Designing a helical minibinder against a Helicobacter ribonuclease

A protein surface that mixes nonpolar side chains with charges and exposed backbone poses a chemical problem: a binder gains by covering the oily parts, but pays for any polar group it takes out of water and leaves without a partner. The site on this Helicobacter ribonuclease was such a surface. All structures and binding outcomes described here were predicted by computer, and none was measured.

Target sequence: MICGIDEAGRGCVGGSLFVCGVAYPNEFIPSLSHLKIKDSKKLSSQVREQIAQELLSNPKFIYHLVKKEAQDIDKRGLSACLREGLEEIMHTLSQRYPIKKFVYDGNSTFKAQPPLFIPLKTLIKGDILMHQISCASILAKYAKDKECQEIHTLYPEYEFLSHSGYCTPKHKELIKTLGYLPFHRRNYKLT

Starting binder sequence: SKEEIIIILAELIEIIMENADDDDDYLFKLAKQGGEESKKKIKEDEERLQIFHILRQMIILLLQ

Structure prediction before any mutation:
């Protein structure tokens, strides 16, 4: 098996960082071809949810999702949280499944140490080029969407369904007028 | 000794994985071709990966 890894919420001022790894046998790929997986950035949250639920219903689909909360990011920094998330995914999945390679979207491994005998590689635009990374991207974004919905339920005045935790001008204004929530990254510079 | 066993297991991993394709596209193309020969190659790759997994787990236990 080859495992693809991607994250969501890296650049947010509010909400968690999610890191997801996905693996499956290569003969499984043709059964996924009917899904619009390879362009997950342009999908609505509703379409992303439908795809995520279909993936999760498949018994051959293997994944691991790691959540790093705003307090973790404030304490240890974003790079350390990404490294920790990568290492947890790789250790957890390689312990249970015959993984021969991990491939992470982007150009940095954040100094994550791969498991013994199993390399970690990067792939620029991996969420477009590799089905496992595309699936990981969808699941990470789905988890982020669910968290934004939960925050909105508790704190609708912060408008998390609009800005999705990103540091938009409106989000900065809301923080300045209403204050920080526990889900805000306090070390994030608003300017 | 533990060290000698680990060296042998690591050499076995290198032999088994020597020609392993790191390109996901190659195995995907084999799966799409179908036919008897392509099915045999996919099955051989799966068996190789199971052996790799076992050998790797044995080394991890010996290092503890």
């Amino acid at each position: 098996m080859i495992c693809g890894i991607d994250e969501a919420g890296r650049g947010c001022v509010g909400g968690s960082l999610f890191v997801c790894g996905v693996a499956y046998p290569n003969e499984f790929i043709p059964s996924l071809s009917h899904l619009k997986i390879k362009d997950s950035k342009k999908l609505s949250s509703q379409v992303r949810e439908q795809i995520a639920q279909e993936l999760l219903s498949n018994p051959k689909f293997i994944y691991h999702l790691v959540k790093k909360e705003a307090q973790d990011i404030d304490k240890r920094g974003l790079s350390a949280c990404l490294r920790e998330g990568l290492e947890e995914i790789m250790h957890t999945l390689s312990q249970r499944y015959p993984i021969k390679k991990f491939v992470y979207d982007g150009n940095s491994t954040f100094k994550a140490q791969p498991p013994l005998f199993i390399p970690l590689k990067t792939l620029i635009k991996g969420d477009i080029l590799m089905h496992q990374i595309s699936c990981a991207s969808i699941l990470a974004k789905y988890a982020k969407d669910k968290e934004c919905q939960e925050i909105h339920t508790l704190y609708p005045e912060y408008e998390f369904l609009s800005h999705s935790g990103y540091c938009t001008p409106k989000h900065k204004e809301l923080i300045k007028t209403l204050g920080y929530l526990p889900f805000h990254r306090r070390n994030y510079k608003l300017t | 000794s533990k060290e000698e066993i680990i060296i042998i297991l690591a050499e076995l991993i290198e032999i088994i994985m020597e020609n392993a394709d790191d390109d996901d596209d190659y195995l995907f193309k084999l799966a799409k071709q179908g036919g008897e020969e392509s099915k045999k190659k996919i099955k051989e790759d799966e068996e190789r990966l199971q052996i790799f997994h076992i050998l790797r787990q044995m080394i991890i236990l010996l290092l503890q």

The binder had 64 residues in three helices. Its A10, I13, F52 and I59 gathered around target F117, while its R56 hydrogen-bonded to target S94 and L116. Binder H53 lay against target Y97 and P98, and binder F28 met target I29. Each design was made from, and compared with, the best sequence up to that point, called the parent sequence.

The first design, R56V, ranked far lower than the starting binder. In the third helix, the arginine had hydrogen-bonded to the side chain of target S94 and the backbone of S94 and L116, while resting on target I118. With valine, the binder could not be placed reliably on the target. A short, branched hydrocarbon has neither the reach nor the donors for those bonds, which probably explained the loss.

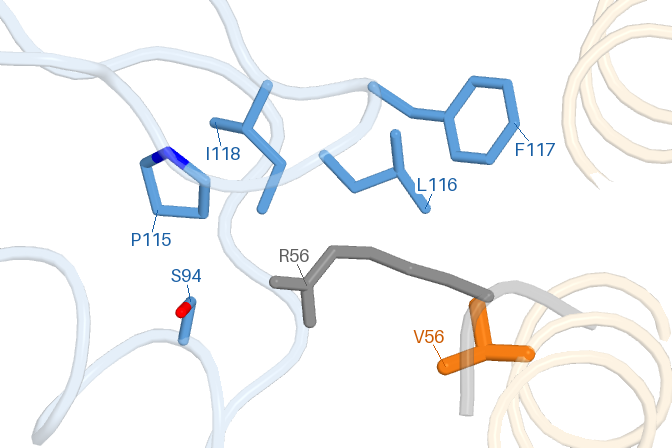
R56V laid onto the parent's pose near target S94 and P115 to I118, with the old side chain gray, the new one orange and target residues blue. Each close-up shows one of several predicted models, with close polar atoms joined by dashes; the text goes by what most predictions agree on, which may be fewer bonds.

L27Y+F28Y+K29Y, in the second helix, was predicted to bind much more weakly. Binder F28 had rested on target I29, L27 had only grazed target N26 and K100, and K29 had lacked a regular partner. The variant gave no trustworthy model of the complex. Three adjacent phenol rings may have been hard to accommodate, but no single one could be blamed.

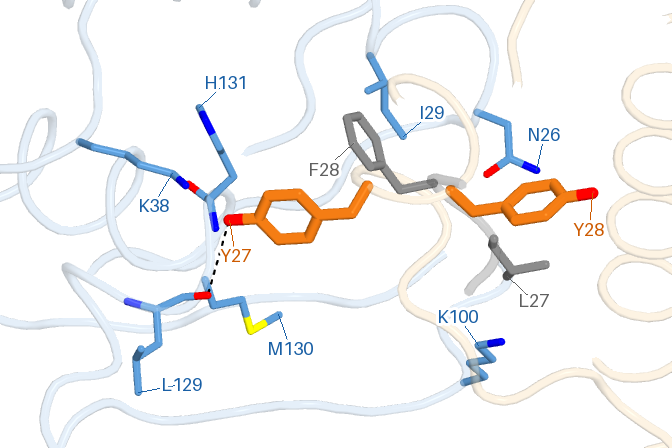
F28Y and L27Y, with target residues including N26, I29, K100 and H131.

Q50L+R56F+L63V was far inferior by the score, and its position on the target was uncertain. Binder Q50 and L63 had made only glancing contact with target P98 and L116, respectively. Given the result for R56V, losing the arginine was the likeliest cause, since phenylalanine offers bulk but no side-chain hydrogen bonds. The other two substitutions could also have contributed.

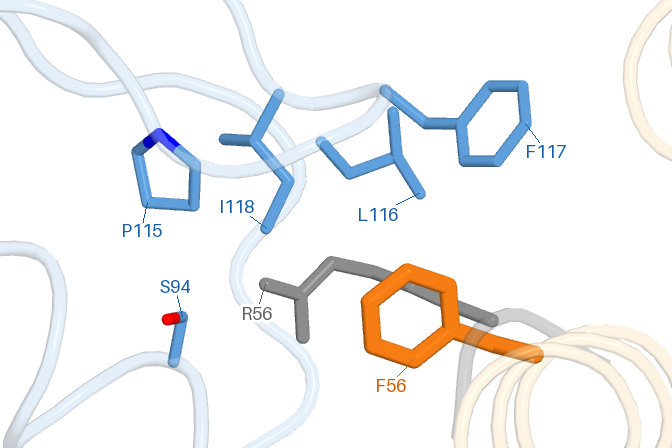
R56F laid onto the parent's pose, beside target S94, L116, F117 and I118.

D24A+E46R+L49P was expected to reduce affinity sharply. In the parent sequence, D24 touched target I2, L49 touched target K100, and E46 sat near the like-charged target E27. Reversing that charge might seem helpful, but proline lacks the backbone NH that a helix needs and may have distorted the third helix. No dependable arrangement of the complex emerged to test either idea.

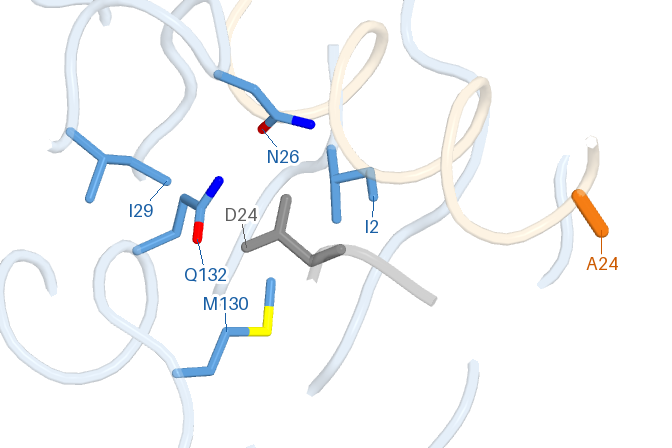
D24A superimposed on the parent's pose, with target I2, N26, I29, M130 and Q132.

L63W, near the end of the third helix, ranked lower. The leucine had hardly reached target L116, whereas the tryptophan settled against it. Binder D24 also gained a salt bridge to target K100, and binder A31 met target N26. These gains did not explain the result, a reminder that added contacts need not improve a design.

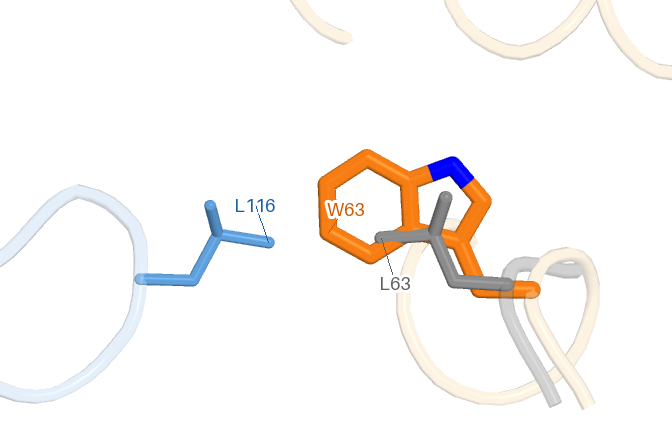
L63W next to target L116.

D22M+D23K+L27Y was predicted to weaken binding. The two loop aspartates had lain at the fringe of the interface near target K101. Afterward, binder M22 only brushed target K100 and binder K23 had no lasting contact, although binder Y27 and M17 now leaned on target N26 and K100, respectively. Removing two negative charges and adding a positive one beside target lysines may have outweighed that packing.

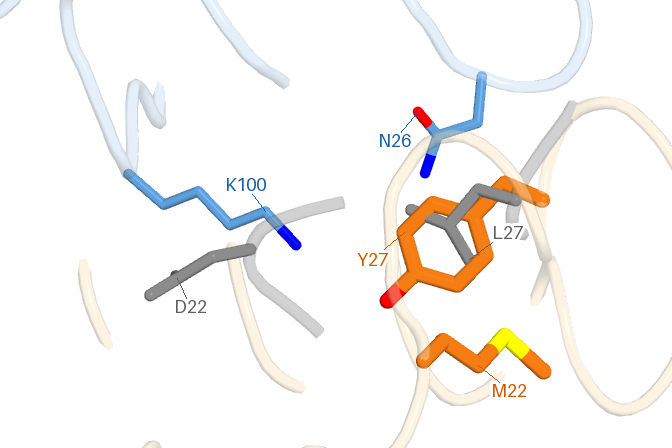
D22M and L27Y near target N26 and K100, with the old binder laid onto the new pose.

A20V+F28W+H53F was predicted to bind more tightly and became the parent sequence. In the loop, V20 reached target K100, where alanine had made no consistent contact. Binder W28 kept target I29 and added P30, while binder F53 extended the histidine's footprint from target Y97 and P98 to Q95 and R96. Each larger side chain plausibly covered more of the target with nonpolar surface, but the credit could not be divided among them.

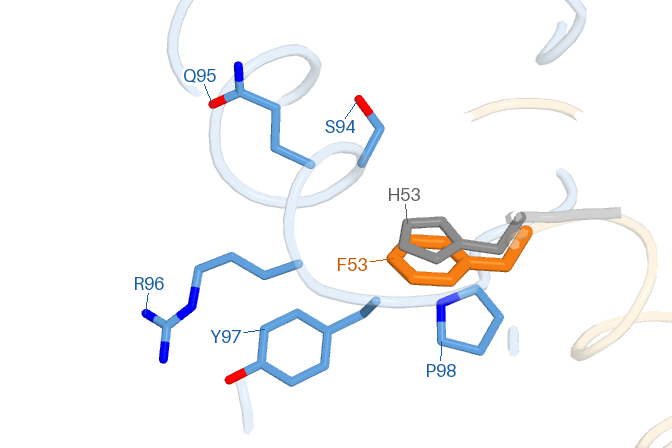
H53F beside the target stretch from S94 to P98.

D22E+F52W+I60L ranked far below this new parent sequence. Binder E22 lost the backbone hydrogen bond that D22 had made with target K101. Binder F52 had covered target F117 and I118, but W52 lay on target P98, I99 and I118. The whole binder shifted, and its A10 also left target F117, even as its R56 met that ring and L60 made fuller contact with target L116. The larger indole may have pried apart a well-fitted cluster, though it was not tested alone.

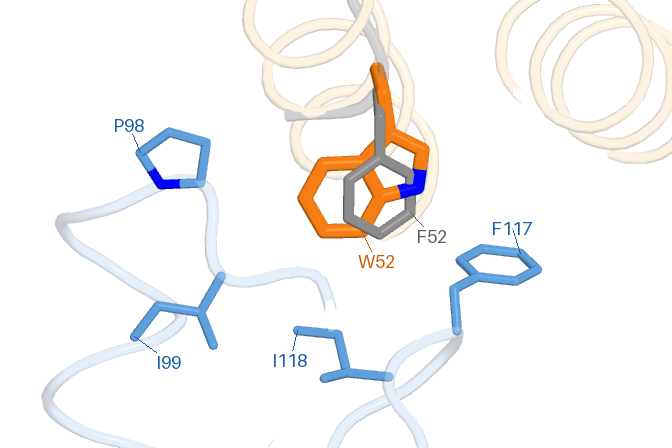
F52W among target P98, I99, F117 and I118.

With L49V, predicted binding was essentially unchanged, and the leucine was kept. Valine preserved the contact with target K100 and added target P98, which binder Q50 now also lay against, while binder D22 formed a salt bridge with target K101. This third-helix position apparently tolerated a smaller aliphatic side chain without profiting from it.

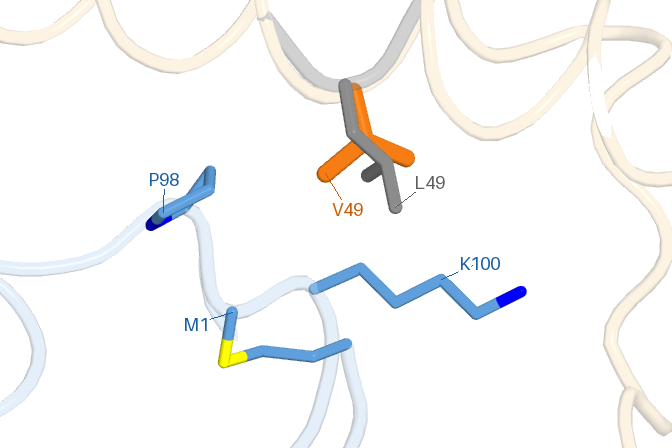
L49V with target M1, P98 and K100.

L27M was expected to enhance affinity and was carried forward. In the parent sequence the leucine had no stable contact, whereas methionine lay against target N26. The binder shifted, bringing its M17 onto target K100 and its D22 onto target I2. The backbone hydrogen bond to target K100 passed from binder D21 to V20, and binder L49 left that lysine. The flexible, unbranched methionine may have allowed a better seating overall, so the benefit need not have been local.

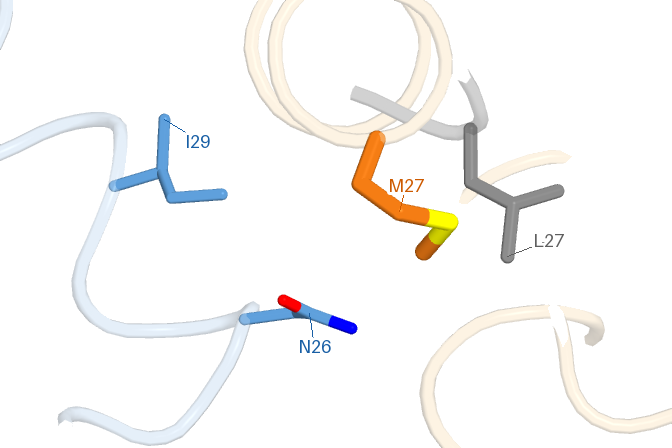
L27M near target N26 and I29.

V20A+I42S+E46D was predicted to weaken binding greatly. Binder A20 lost the backbone hydrogen bond to target K100, and S42 scarcely reached target N26, on which the isoleucine had rested. Binder D46 remained near the like-charged target E27. Elsewhere, binder D22 lost its packing and its salt bridge to target K101, and binder R48 came close to the positive target K100. Despite some new packing by binder D24 and L49, the smaller side chains seemed to loosen both the loop and the third helix from the target.

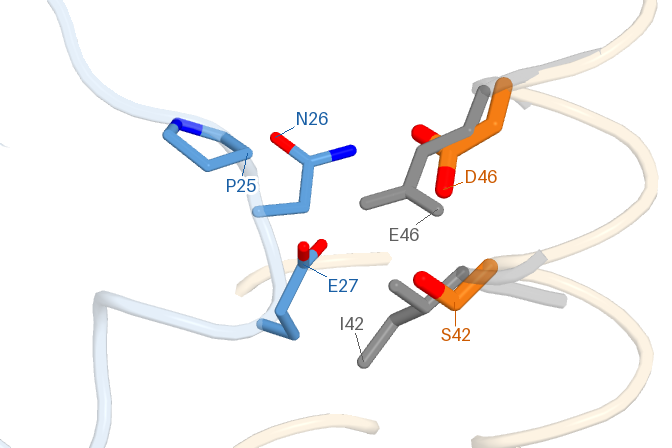
E46D and I42S beside target P25, N26 and E27.

L49R ranked far lower. Both leucine and arginine lay against target P98, so the contacts did not account for the drop. One possibility was that a positive charge was unwelcome in a partly covered spot near target K100, where the uncharged valine had been acceptable.

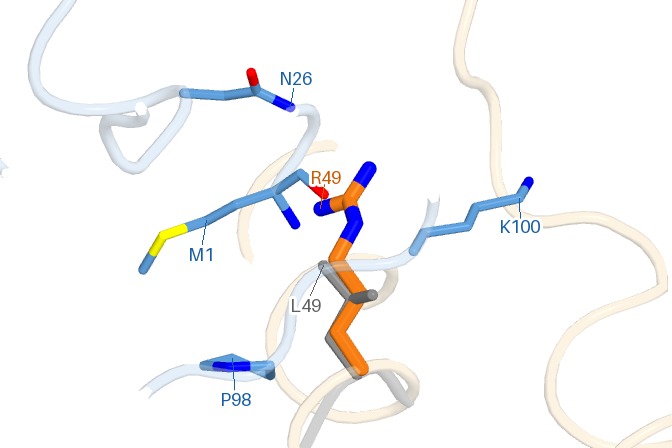
L49R with target M1, N26, P98 and K100.

I13V+E46D+L49A was inferior by the score. Binder V13 and A49 still touched target F117 and P98, respectively, and D46 gained a hydrogen bond to the backbone of target N26 while staying near target E27. Other new contacts appeared, but target K100 lost its backbone hydrogen bond with binder V20 and its salt bridge with binder D22. That weakened loop attachment, or the trimming of two nonpolar side chains, could have been responsible.

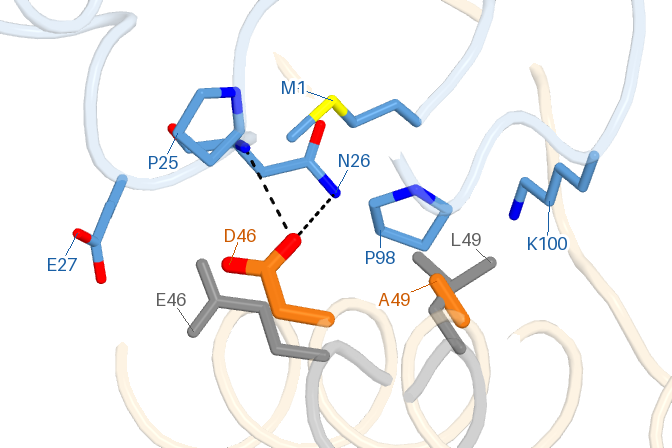
E46D and L49A, with target residues including N26, E27, P98 and K100.

F53M ranked about level with the parent sequence and was not adopted. Methionine retained target R96, Y97 and P98 but gave up Q95. Binder M17 gained a backbone hydrogen bond to target K100, while binder R56 lost its bond to the backbone of target S94. A sizeable nonpolar side chain thus seemed sufficient at position 53, with or without a ring.

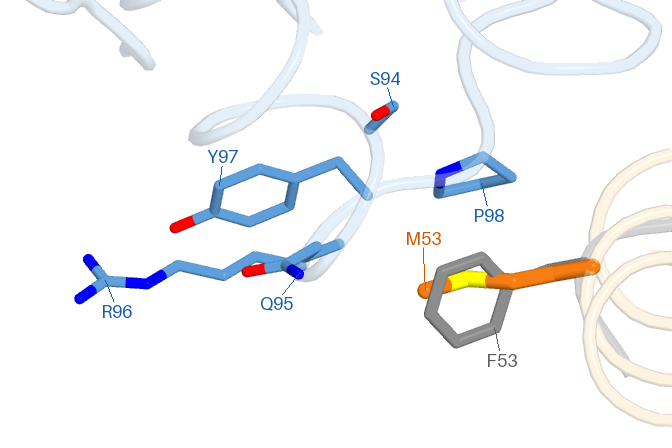
F53M alongside target S94, Q95, R96, Y97 and P98.

The Q50R design was predicted to bind more weakly. The glutamine had only skimmed target P98, and the arginine found no regular partner, so the contacts offered little explanation. As with L49R, extra positive charge on this part of the third helix may have been unfavorable.

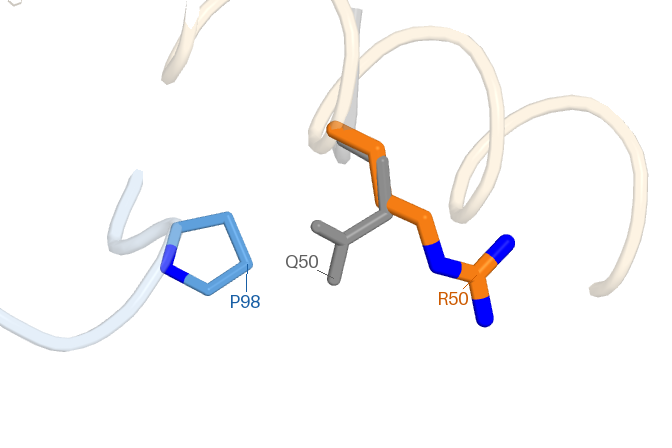
Q50R and target P98.

K32I, in the second helix, was predicted to strengthen binding and was kept. The lysine had touched target S33, whereas isoleucine covered both S33 and target I29. Binder I42 also gained contact with target E27. Replacing a flexible, charged side chain with a compact hydrocarbon probably gave target I29 a better-matched neighbor.

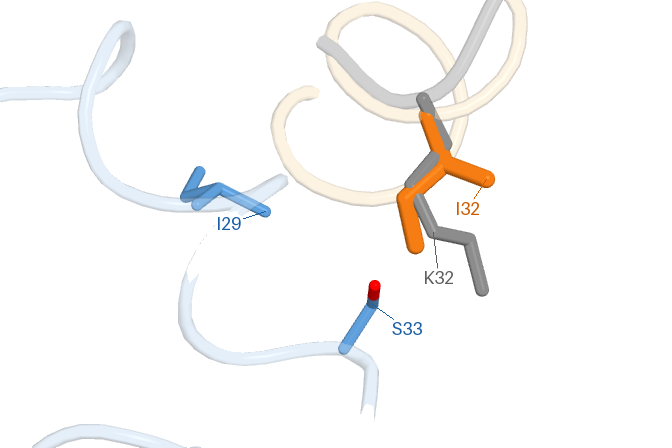
K32I next to target I29 and S33.

That design was the best overall. It carried A20V+L27M+F28W+K32I+H53F, ranked far higher than the starting binder, and had a confidently modeled interface. In that model, binder W28 lay among target I29, L32, S33 and H131 and hydrogen-bonded to target Y24 and H131. Binder D24 also hydrogen-bonded to target H131, and binder D25 formed a salt bridge with target K38.

Final binder sequence: SKEEIIIILAELIEIIMENVDDDDDYMWKLAIQGGEESKKKIKEDEERLQIFFILRQMIILLLQ

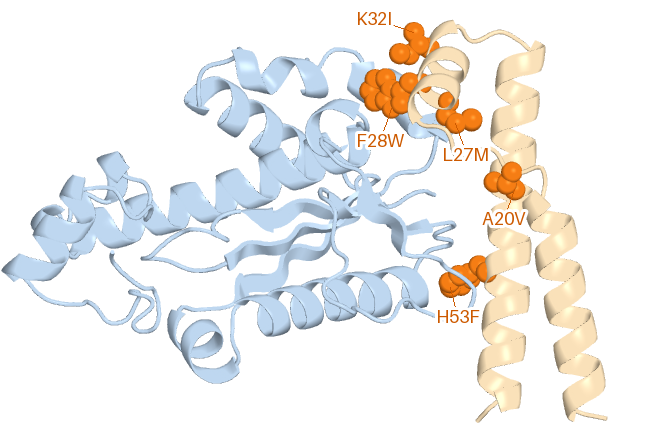
The whole final complex, with the target pale blue, the binder pale orange and the side chains that differ from the start as orange spheres.

Taken together, the predictions favored a binder with arginine at position 56, bonded to the backbone of target S94 and L116, beside a nonpolar cluster of A10, I13, F52 and I59 around target F117. Near target P98, they favored an aliphatic residue such as leucine or valine at binder position 49, and phenylalanine or methionine at 53. On the second helix, they favored M27 against target N26 and I32 against target I29 and S33, each supported by a single substitution, together with W28, which was tested only in combination. In the loop, the preferred design had V20 against target K100 and an acidic D22 paired with target K100 and K101.

The clearest things to avoid, by these predictions, were losing binder R56, placing arginine at 49 or 50, and putting tryptophan at 63. Tyrosine at 27, proline at 49, tryptophan at 52 and removal of the loop's negative charges appeared only in lower-ranked combinations, so the case against each was less direct.